The binder covers a patch on a bacterial response regulator where a helix rich in aromatic side chains lies beside a few strand residues, with arginines along one edge. The binder is an antibody Fv. Every effect on binding described here is predicted by computation, as are the structures, and none is measured.

Target: MVPEDRTLLIIEDDRAFASVMRDFGRERGFKCIVAETGETGLHFAQYYKPSAIILDIGLPGIDGWTVMERLKENPETRHIPVHFMSANDANLDALRMGAIGYLTKPVDMKKLEKAFGNIEDILSKPVKRLLVVEDDAIQQESIRQLIGEDDIHIVAVPTGEKALEELESNRYDCMVLIWAWKT

Starting design: VH: QVQLVESGPALVKPTQTLTLTCSFSGFSLSTSNIGVSWIRQPPGKALEWLALIFSDDEKFYSSSLKTRLTISKDTSKSQVVLTMTNMDPVDTATYYCARRYRFPGRFTDDFDLWGRGTLVTVSS VL: QPVLTQPPSASGTPGQRVTISCSGSSSDIGADDVSWYQQVPGTAPKLLIYGDSNRPSGVPDRFSGSKSATSASLAISGLQSEDEADYYCAALDTDEPVDMVFGGGTKLTVL

The predicted pose of the binder on its target:
């Protein structure tokens, strides 16, 4: 078996800009594929299982918000880090949907370097932050004992409201919802 | 036993429409890492990729030929069908169907299983 | 659309090592996987090398692949008479979503 490739899916309808991002990603050691529509992007996410996705919000047909929603709804693609591009300032909305960052167009070299730096940071780290929603401190400790991984930092909150506040302020790689907390 | 078998006419007249059927067995097109492609090879010349279809019915065509090509599948019959319109003598070739397979952890995918091919001659 | 250039022919004698090159007009070879196909005359192509250097099950280890930024190479060591075939390199066309581009092919003659 060969080492796994670091792959980048670029979902962007502007062929010239997609080519710039692809060339930049290749210089940083990514194997890149471009999808010119949201529908093709969803297919490539499932078929190629990329390491990360750069997603333009302003796509023809289904837009980037819809693409993001479907990626996160699908168990086979929901874990893939997504970096948004937008003509508008939609920073908070992108982060609330689980994006790892965003770019505002027009994009210069400094913005590209930052975006790829964020992608590289996420890909180079093991799962680091887990959010647990559980109102019982004894149950919280039981969950910590069950998971027991050296490289996982568990943050526990007692309510769904607190979990939403935490997701707005910090990034997490995974979330565990304990069904009983909703009562 | 995993295989693909091409079928269709050996002779087609110029301007006619070619229809080729790929019948496969030993695998299912419902698998997410598999597609079925058509590739052709004119006598004594290089291979030329034509079309690809996936389990979710996503379809792709050679950019130079896409106005002449239609690919479809019938999952219940384990068949993939290629239609190519307005045939010309330069389209004389052996036509292959092939399984397109993405190896785990790889970026690209490859044609890991080929049919024996079927020669199509376009002549008046 | 990238062009993959191969020498039209190559030759060797049994037991020798032969190398077949595949060069691209851009850095796409260096950035993407290259595969190799063997086609014995009168038969369908067979996948020989994938991912630049990996052999599928059933391919002898005397076939090896390597790649640099602008070229890929297929090496055949311990050349045998049954190695007489056409050899094609292939790669994705990076300007298209899934288009596979084949090299022009190299006819290997075993003398």
């Amino acid at each position: 078996m060969v080492p796994e490739d670091r792959t980048l899916l670029i979902i962007e309808d502007d062929r010239a800009f997609a080519s710039v991002m692809r060339d930049f990603g290749r210089e940083r050691g990514f194997k890149c594929i471009v999808a010119e529509t949201g529908e093709t992007g969803l297919h490539f996410a499932q078929y190629y299982k990329p390491s990360a996705i750069i997603l333009d919000i302003g796509l023809p047909g289904i837009d980037g918000w819809t693409v993001m929603e479907r990626l996160k709804e699908n168990p086979e693609t929901r874990h893939i880090p997504v970096h948004f591009m937008s003509a508008n300032d939609a920073n908070l909305d992108a982060l609330r949907m689980g994006a790892i960052g965003y770019l505002t167009k027009p994009v210069d070299m400094k913005k590209l370097e930052k975006a790829f730096g964020n992608i590289e940071d996420i890909l180079s780290k093991p799962v680091k932050r887990l959010l647990v929603v559980e109102d019982d401190a004894i149950q919280q400790e039981s969950i910590r004992q069950l998971i027991g991984e050296d490289d996982i930092h568990i943050v526990a909150v007692p309510t769904g409201e607190k979990a939403l506040e935490e997701l707005e302020s910090n990034r997490y790689d995974c979330m565990v919802l304990i069904w009983a907390w909703k009562t | 036993q995993v295989q693909l078998v091409e079928s269709g006419p050996a002779l087609v007249k110029p301007t006619q429409t070619l229809t080729l059927t790929c019948s496969f067995s030993g695998f299912s097109l419902s698998t997410s890492n598999i597609g079925v492609s058509w590739i052709r090879q004119p006598p004594g010349k290089a291979l030329e990729w034509l079309a690809l279809i996936f389990s979710d019915d996503e379809k792709f065509y050679s950019s130079s030929l896409k106005t002449r090509l239609t690919i479809s599948k019938d999952t219940s019959k384990s068949q993939v069908v290629l239609t190519m319109t307005n045939m010309d003598p330069v389209d004389t070739a052996t036509y292959y169907c092939a399984r397109r397979y993405r190896f785990p952890g790889r970026f690209t995918d490859d044609f890991d299983l080929w049919g024996r091919g079927t020669l199509v001659t376009v002549s008046s | 659309q990238p062009v993959l250039t191969q020498p039209p022919s190559a030759s060797g004698t049994p037991g020798q090592r032969v190398t077949i090159s595949c060069s691209g007009s851009s850095s796409d070879i260096g950035a993407d996987d290259v595969s190799w196909y063997q086609q014995v005359p009168g038969t369908a192509p067979k996948l020989l090398i994938y991912g630049d250097s990996n052999r599928p099950s059933g391919v002898p280890d005397r076939f090896s692949g390597s790649k640099s930024a602008t070229s890929a190479s297929l090496a055949i060591s311990g050349l045998q008479s049954e190695d007489e075939a056409d050899y094609y390199c292939a790669a994705l066309d990076t300007d298209e979503p899934v288009d596979m581009v084949f090299g022009g092919g190299t006819k290997l003659t075993v003398l």

H: and L: mark the binder's heavy and light chains, and residues without a prefix belong to the target. Numbering is sequential along each chain. At the start, CDR-H2 covers T40, H43, F44 and Y47, CDR-H3 reaches from Y47 and Y48 to D5, K31 and I33, and light-chain carboxylates pair with R15, R22, R26 and K31.

The first variant is H:R102K + L:T94D. H:R102 lies against Y47 and Y48 and hydrogen bonds to the Y47 backbone, while L:T94 in CDR-L3 has a backbone hydrogen bond to R22. Predicted affinity increases, and this becomes the working design. The lysine keeps both tyrosine contacts without the hydrogen bond, and the aspartate adds a salt bridge to R26. That charge pairing plausibly helps, though the changes are not separated.

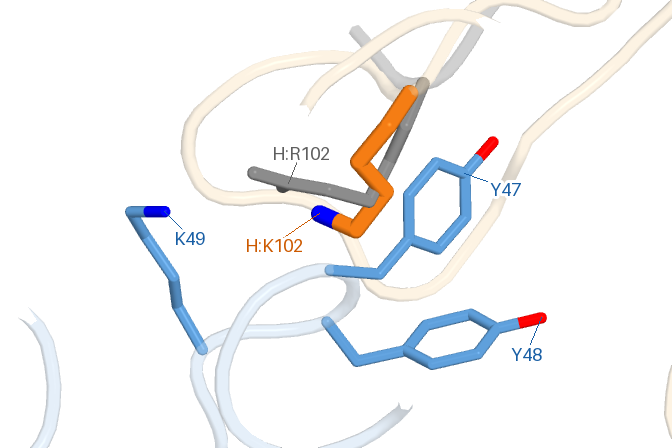
H:R102K beside Y47, Y48 and K49, with the old side chain in gray, the new one in orange and target residues in blue. Here and below, any dashes link polar atoms that lie close in one sampled model; a bond that most other predictions lack is treated as absent in the text.

In H:F54T + H:G105R, the phenylalanine rests on H43 and Y47, and the glycine shares a backbone hydrogen bond with D5. The modelled interface deteriorates sharply, leaving no reliable placement of the binder. Losing the ring or crowding the glycine site could each be responsible.

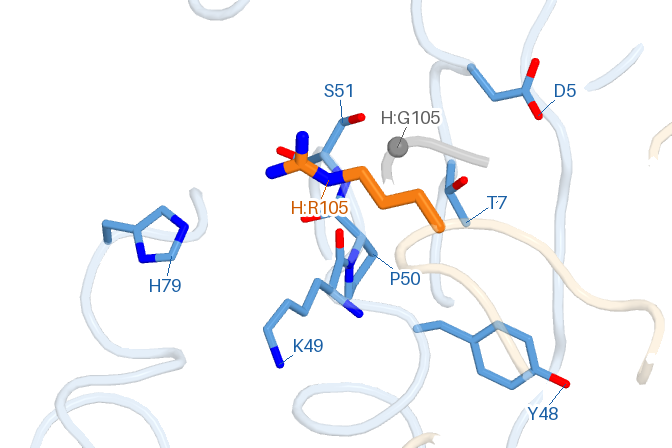
H:G105R overlaid on the earlier pose, near D5, T7, Y48 and K49.

H:K102P replaces the lysine lying along Y47 and Y48. It is predicted to impair binding. Proline makes no lasting contact, and although H:N33 now meets Y47, H:F107 loses its backbone hydrogen bond to D5. Proline probably lacks the reach and may also reshape the loop.

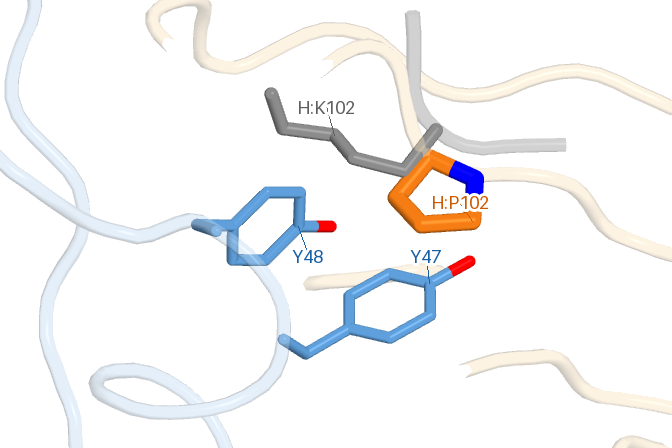
H:K102P with Y47 and Y48.

H:Y101F + L:D32T alters a CDR-H3 tyrosine that grazes Y47 and a CDR-L1 aspartate paired with R26. This variant is expected to be a much weaker binder. Its position on the target is uncertain, so contacts cannot show whether the missing hydroxyl or the threonine matters more.

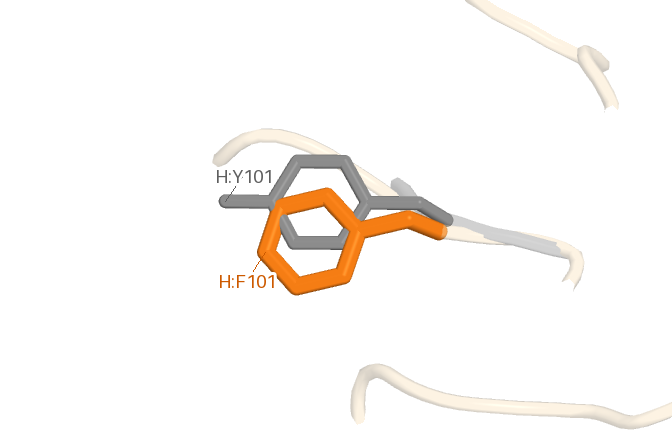
H:Y101F overlaid on the earlier pose, with no target residue close enough to draw.

H:R106Y changes an arginine that touches V2, hydrogen bonds to the P3 backbone and forms a salt bridge with D5. Predicted affinity decreases. Tyrosine finds no steady partner, H:G105 and H:F107 lose their backbone bonds to D5, and H:F60 leaves H43. The loop's hold on the target's N-terminal segment seems to loosen.

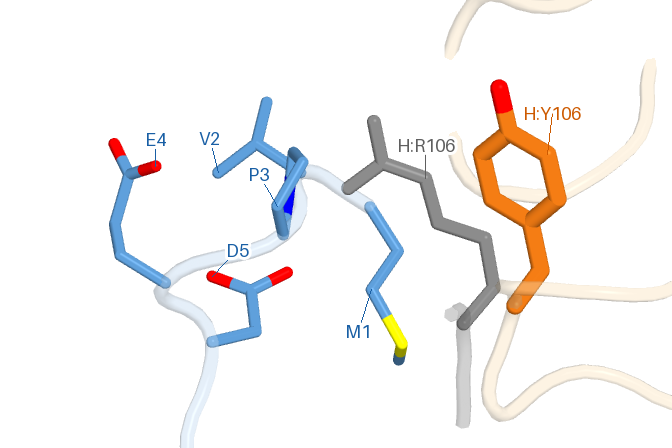
H:R106Y beside the target segment from M1 to D5.

H:R106T puts a small polar residue in place of the same arginine. The modelled interface deteriorates. Threonine only brushes D5, and the H:G105 backbone bond disappears, suggesting that in this setting the arginine helps secure the loop.

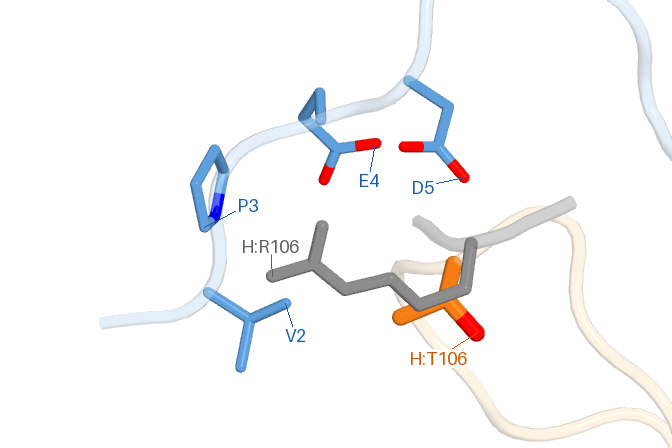
H:R106T with V2, P3, E4 and D5.

H:S32D + L:P56L changes a CDR-H1 serine touching Q46 and a CDR-L2 proline with no steady target contact. The pair is predicted to impair binding severely, and no dependable binding arrangement emerges. Aspartate might be repelled by nearby E76, but an indirect effect of the leucine is also possible.

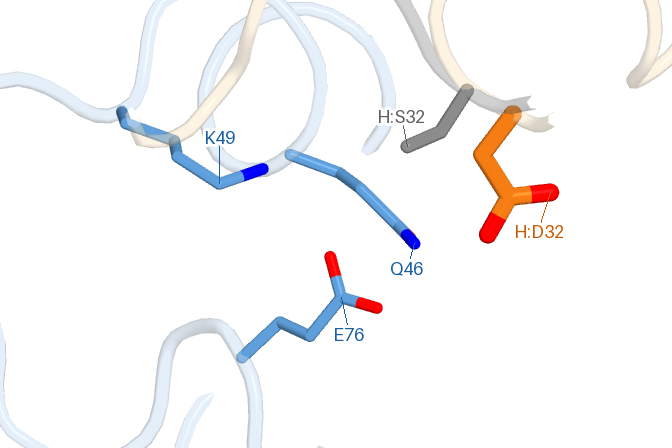
H:S32D overlaid on the earlier pose, near Q46, K49 and E76.

With H:E58M + L:D32Y, the residues replaced are a glutamate against H43 and the aspartate paired with R26. The result is expected to be a stronger binder and becomes the working design. Methionine reaches both T40 and H43, while the tyrosine has no steady contact here. A flexible nonpolar chain may suit this helix face better than a charge, and the L:D32 salt bridge is evidently dispensable in this combination.

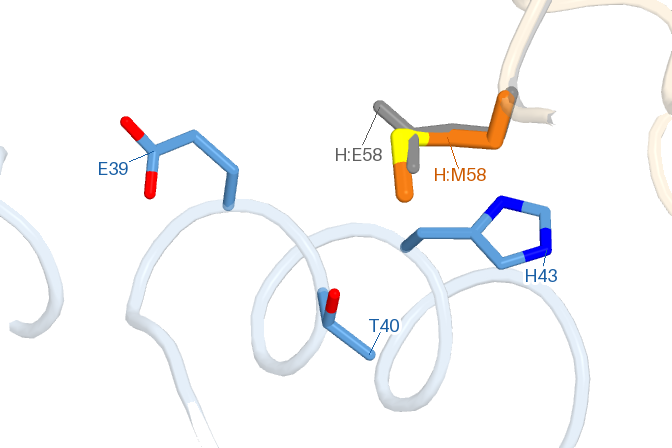
H:E58M with E39, T40 and H43.

H:M58V + L:D94T shortens the methionine spanning T40 and H43 and removes an aspartate that now pairs with both R22 and R26. Predicted affinity decreases. Valine reaches only H43, threonine scarcely meets the arginines, and H:F60 loses H43. Reduced reach and lost charge pairing could both contribute.

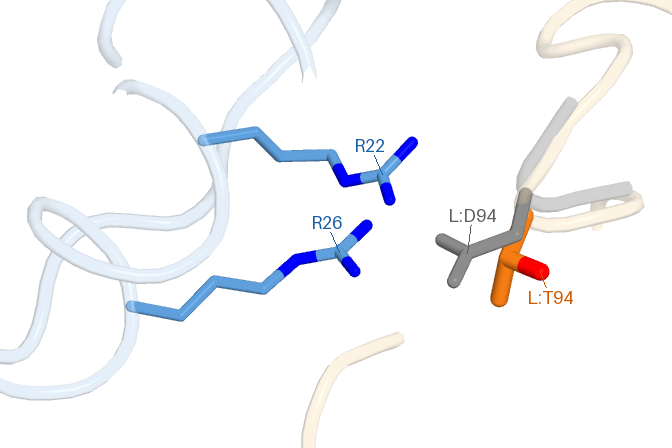
L:D94T with R22 and R26.

H:K102R + L:D94T restores the starting residues at the sites facing Y47 and Y48 and facing R22 and R26. The modelled interface deteriorates. Arginine regains its bond to the Y47 backbone, threonine hydrogen bonds to R26, and L:D33 touches K31. These apparently do not replace the salt bridges, although the arginine could carry a cost of its own.

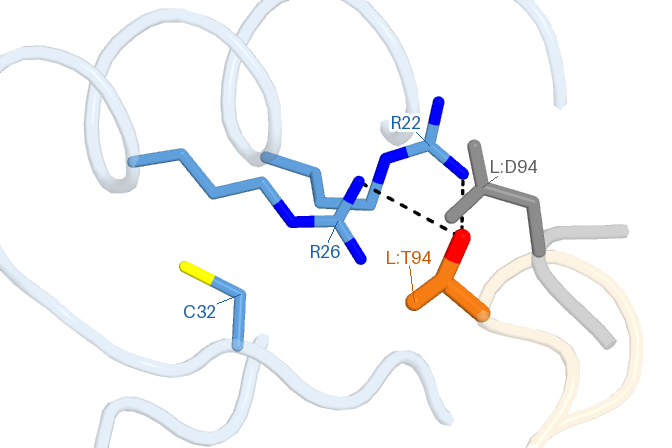
L:D94T with R22, R26 and C32.

H:N33L + H:F54K changes a CDR-H1 asparagine at the fringe of Y47 and the ring covering H43 and Y47. Predicted affinity falls steeply, and the binder has no well-defined position. A charged chain may be a poor substitute between those target rings, though the leucine may share responsibility.

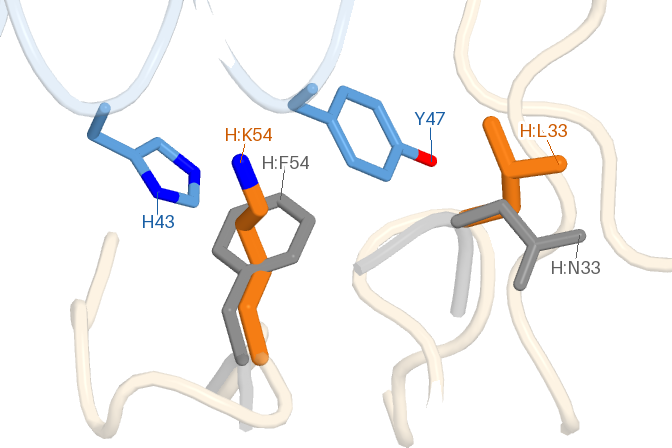
H:N33L + H:F54K overlaid on the earlier pose, with H43 and Y47.

H:F54L + H:D56T replaces that same ring along with an aspartate hydrogen bonded to H43. This is expected to be a far weaker binder, with no trustworthy placement. Leucine keeps the hydrophobic character, so the flat ring, the aspartate's bond, or both may be needed.

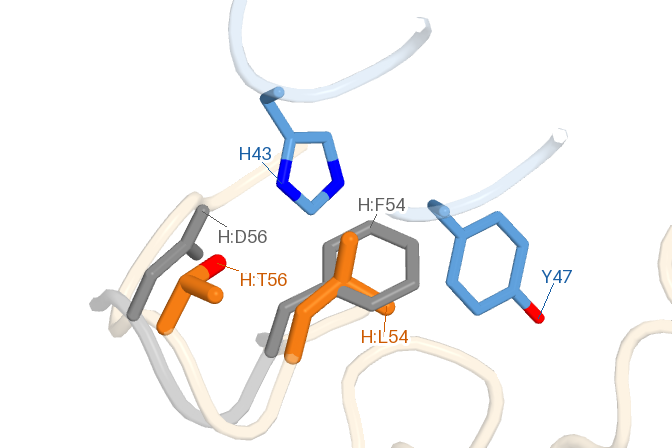
H:F54L + H:D56T overlaid on the earlier pose, with H43 and Y47.

In H:F107S + L:D94R, the phenylalanine contacts D5, T7, K31 and I33 and bonds to D5 through its backbone, while the aspartate pairs with R22 and R26. The changes are predicted to impair binding. Serine adds a hydrogen bond to D5 but loses I33, and H:D109 gains a bond to Y48. The arginine pairs with D23 but sits close to R22. Repulsion and lost nonpolar contact probably outweigh the gains.

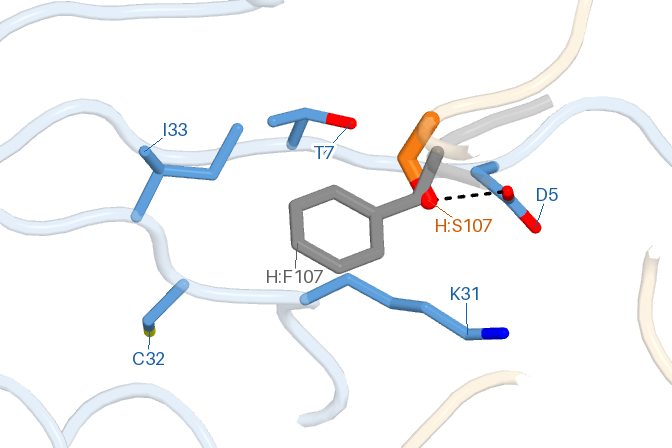
H:F107S with D5, T7, K31, C32 and I33.

H:F107Q changes only that phenylalanine on the strands. Predicted affinity decreases. Glutamine keeps T7 and K31 but loses D5 and I33, and the distant L:E96 salt bridge to R15 also goes. This isolated change suggests that the site prefers a bulky hydrophobic group.

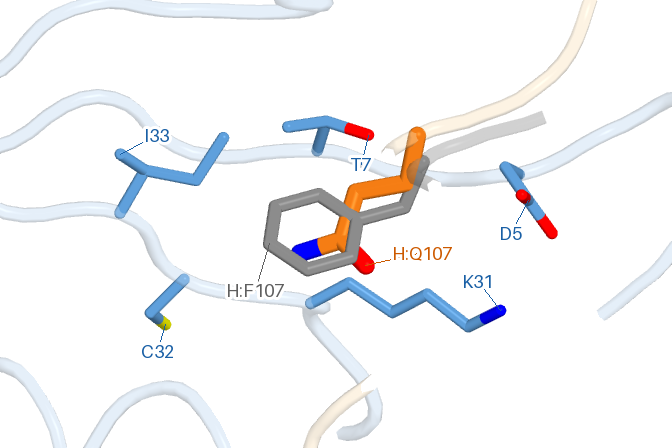
H:F107Q with D5, T7, K31, C32 and I33.

H:F60L + L:L92R replaces a ring against T40, H43 and F44 and a leucine just within reach of Y48. Predicted affinity is essentially unchanged, and the working design stays. H:L60 has no steady contact, L:E96 loses R15 and L:P97 loses F44, while L:R92 and H:D109 both hydrogen bond to Y48. Gains and losses may cancel.

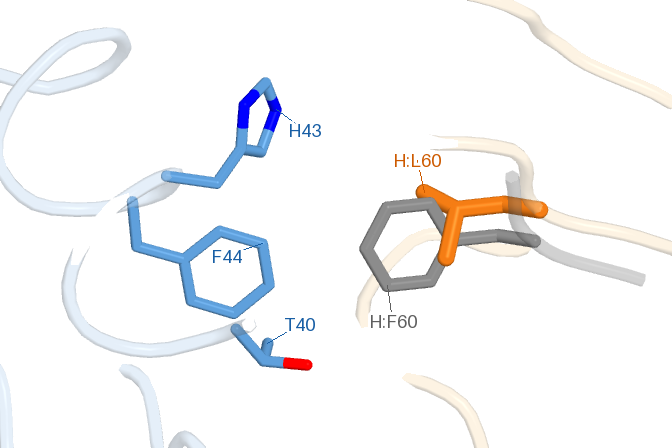
H:F60L with T40, H43 and F44.

H:N33F + H:R106W changes the asparagine skimming Y47 and the arginine whose contact is now just the D5 salt bridge. The modelled interface holds about level, and neither change is kept. H:F33 remains marginal, but tryptophan lies against T7, K31, I33, Y48 and P50, and H:D109 bonds to Y48. Since H:F107 loses D5 and K31, the two rings may be competing for one surface.

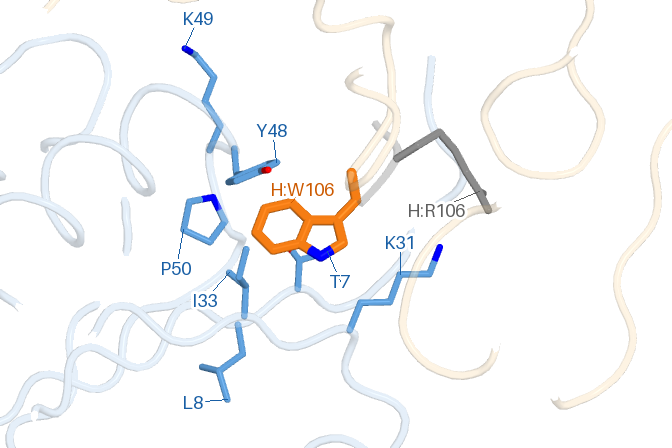
H:R106W with T7, K31, I33, Y48 and P50 among its neighbours.

H:R106T removes that D5 salt bridge again, this time with H:M58 and L:Y32 present. It is predicted to improve binding and is carried forward. Threonine has no steady contact, H:T108 now meets Y48, and H:F107 loses D5 and I33. The contacts do not clearly explain why the same change fares differently here, though the arginine had fewer interactions to lose.

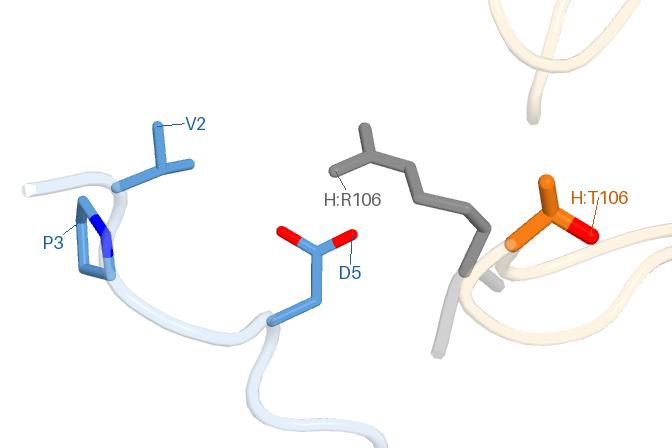
H:R106T with V2, P3 and D5.

The best design overall is therefore H:E58M + H:R102K + H:R106T + L:D32Y + L:T94D. It is expected to be a much stronger binder than the start, with moderate confidence in the modelled interface. In this model L:Y32 hydrogen bonds to R26, and H:S32 to E76.

Final design: VH: QVQLVESGPALVKPTQTLTLTCSFSGFSLSTSNIGVSWIRQPPGKALEWLALIFSDDMKFYSSSLKTRLTISKDTSKSQVVLTMTNMDPVDTATYYCARRYKFPGTFTDDFDLWGRGTLVTVSS VL: QPVLTQPPSASGTPGQRVTISCSGSSSDIGAYDVSWYQQVPGTAPKLLIYGDSNRPSGVPDRFSGSKSATSASLAISGLQSEDEADYYCAALDDDEPVDMVFGGGTKLTVL

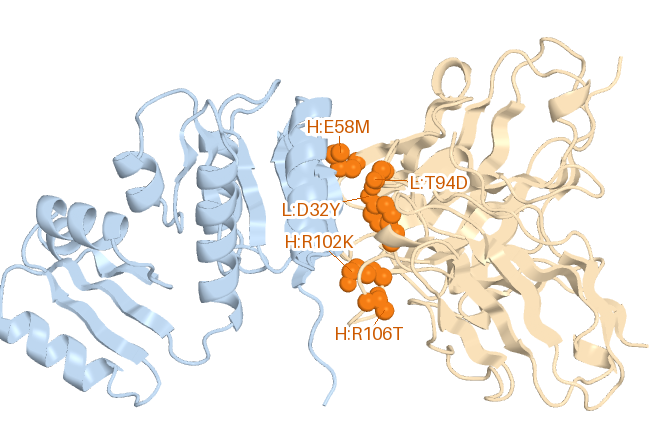
The final complex, with the target in pale blue, the binder in pale orange and side chains that differ from the start as orange spheres.

The predictions favor a binder that covers the aromatic helix, with a ring at H:54 over H43 and Y47 and a long nonpolar chain at H:58 along E39, T40 and H43. They favor lysine over proline at H:102 beside Y47 and Y48, and retain H:D56 and H:D109 as hydrogen-bond partners for H43 and Y47. H:F60 and L:V98 cover F44, although H:F60 can be traded away in one combination. The strand surface around T7 and K31 prefers phenylalanine at H:107, and the arginine edge suits carboxylates, with L:D94 facing R22 and R26 and L:E96 facing R15.

The models argue against polar replacements at H:107 and neutral or positive ones at L:94, and every variant lacking H:F54 does very badly, though the evidence at H:54 and L:94 comes only from paired changes. A salt bridge to D5 is not essential, and the preferred residue at H:106 depends on the rest of the design.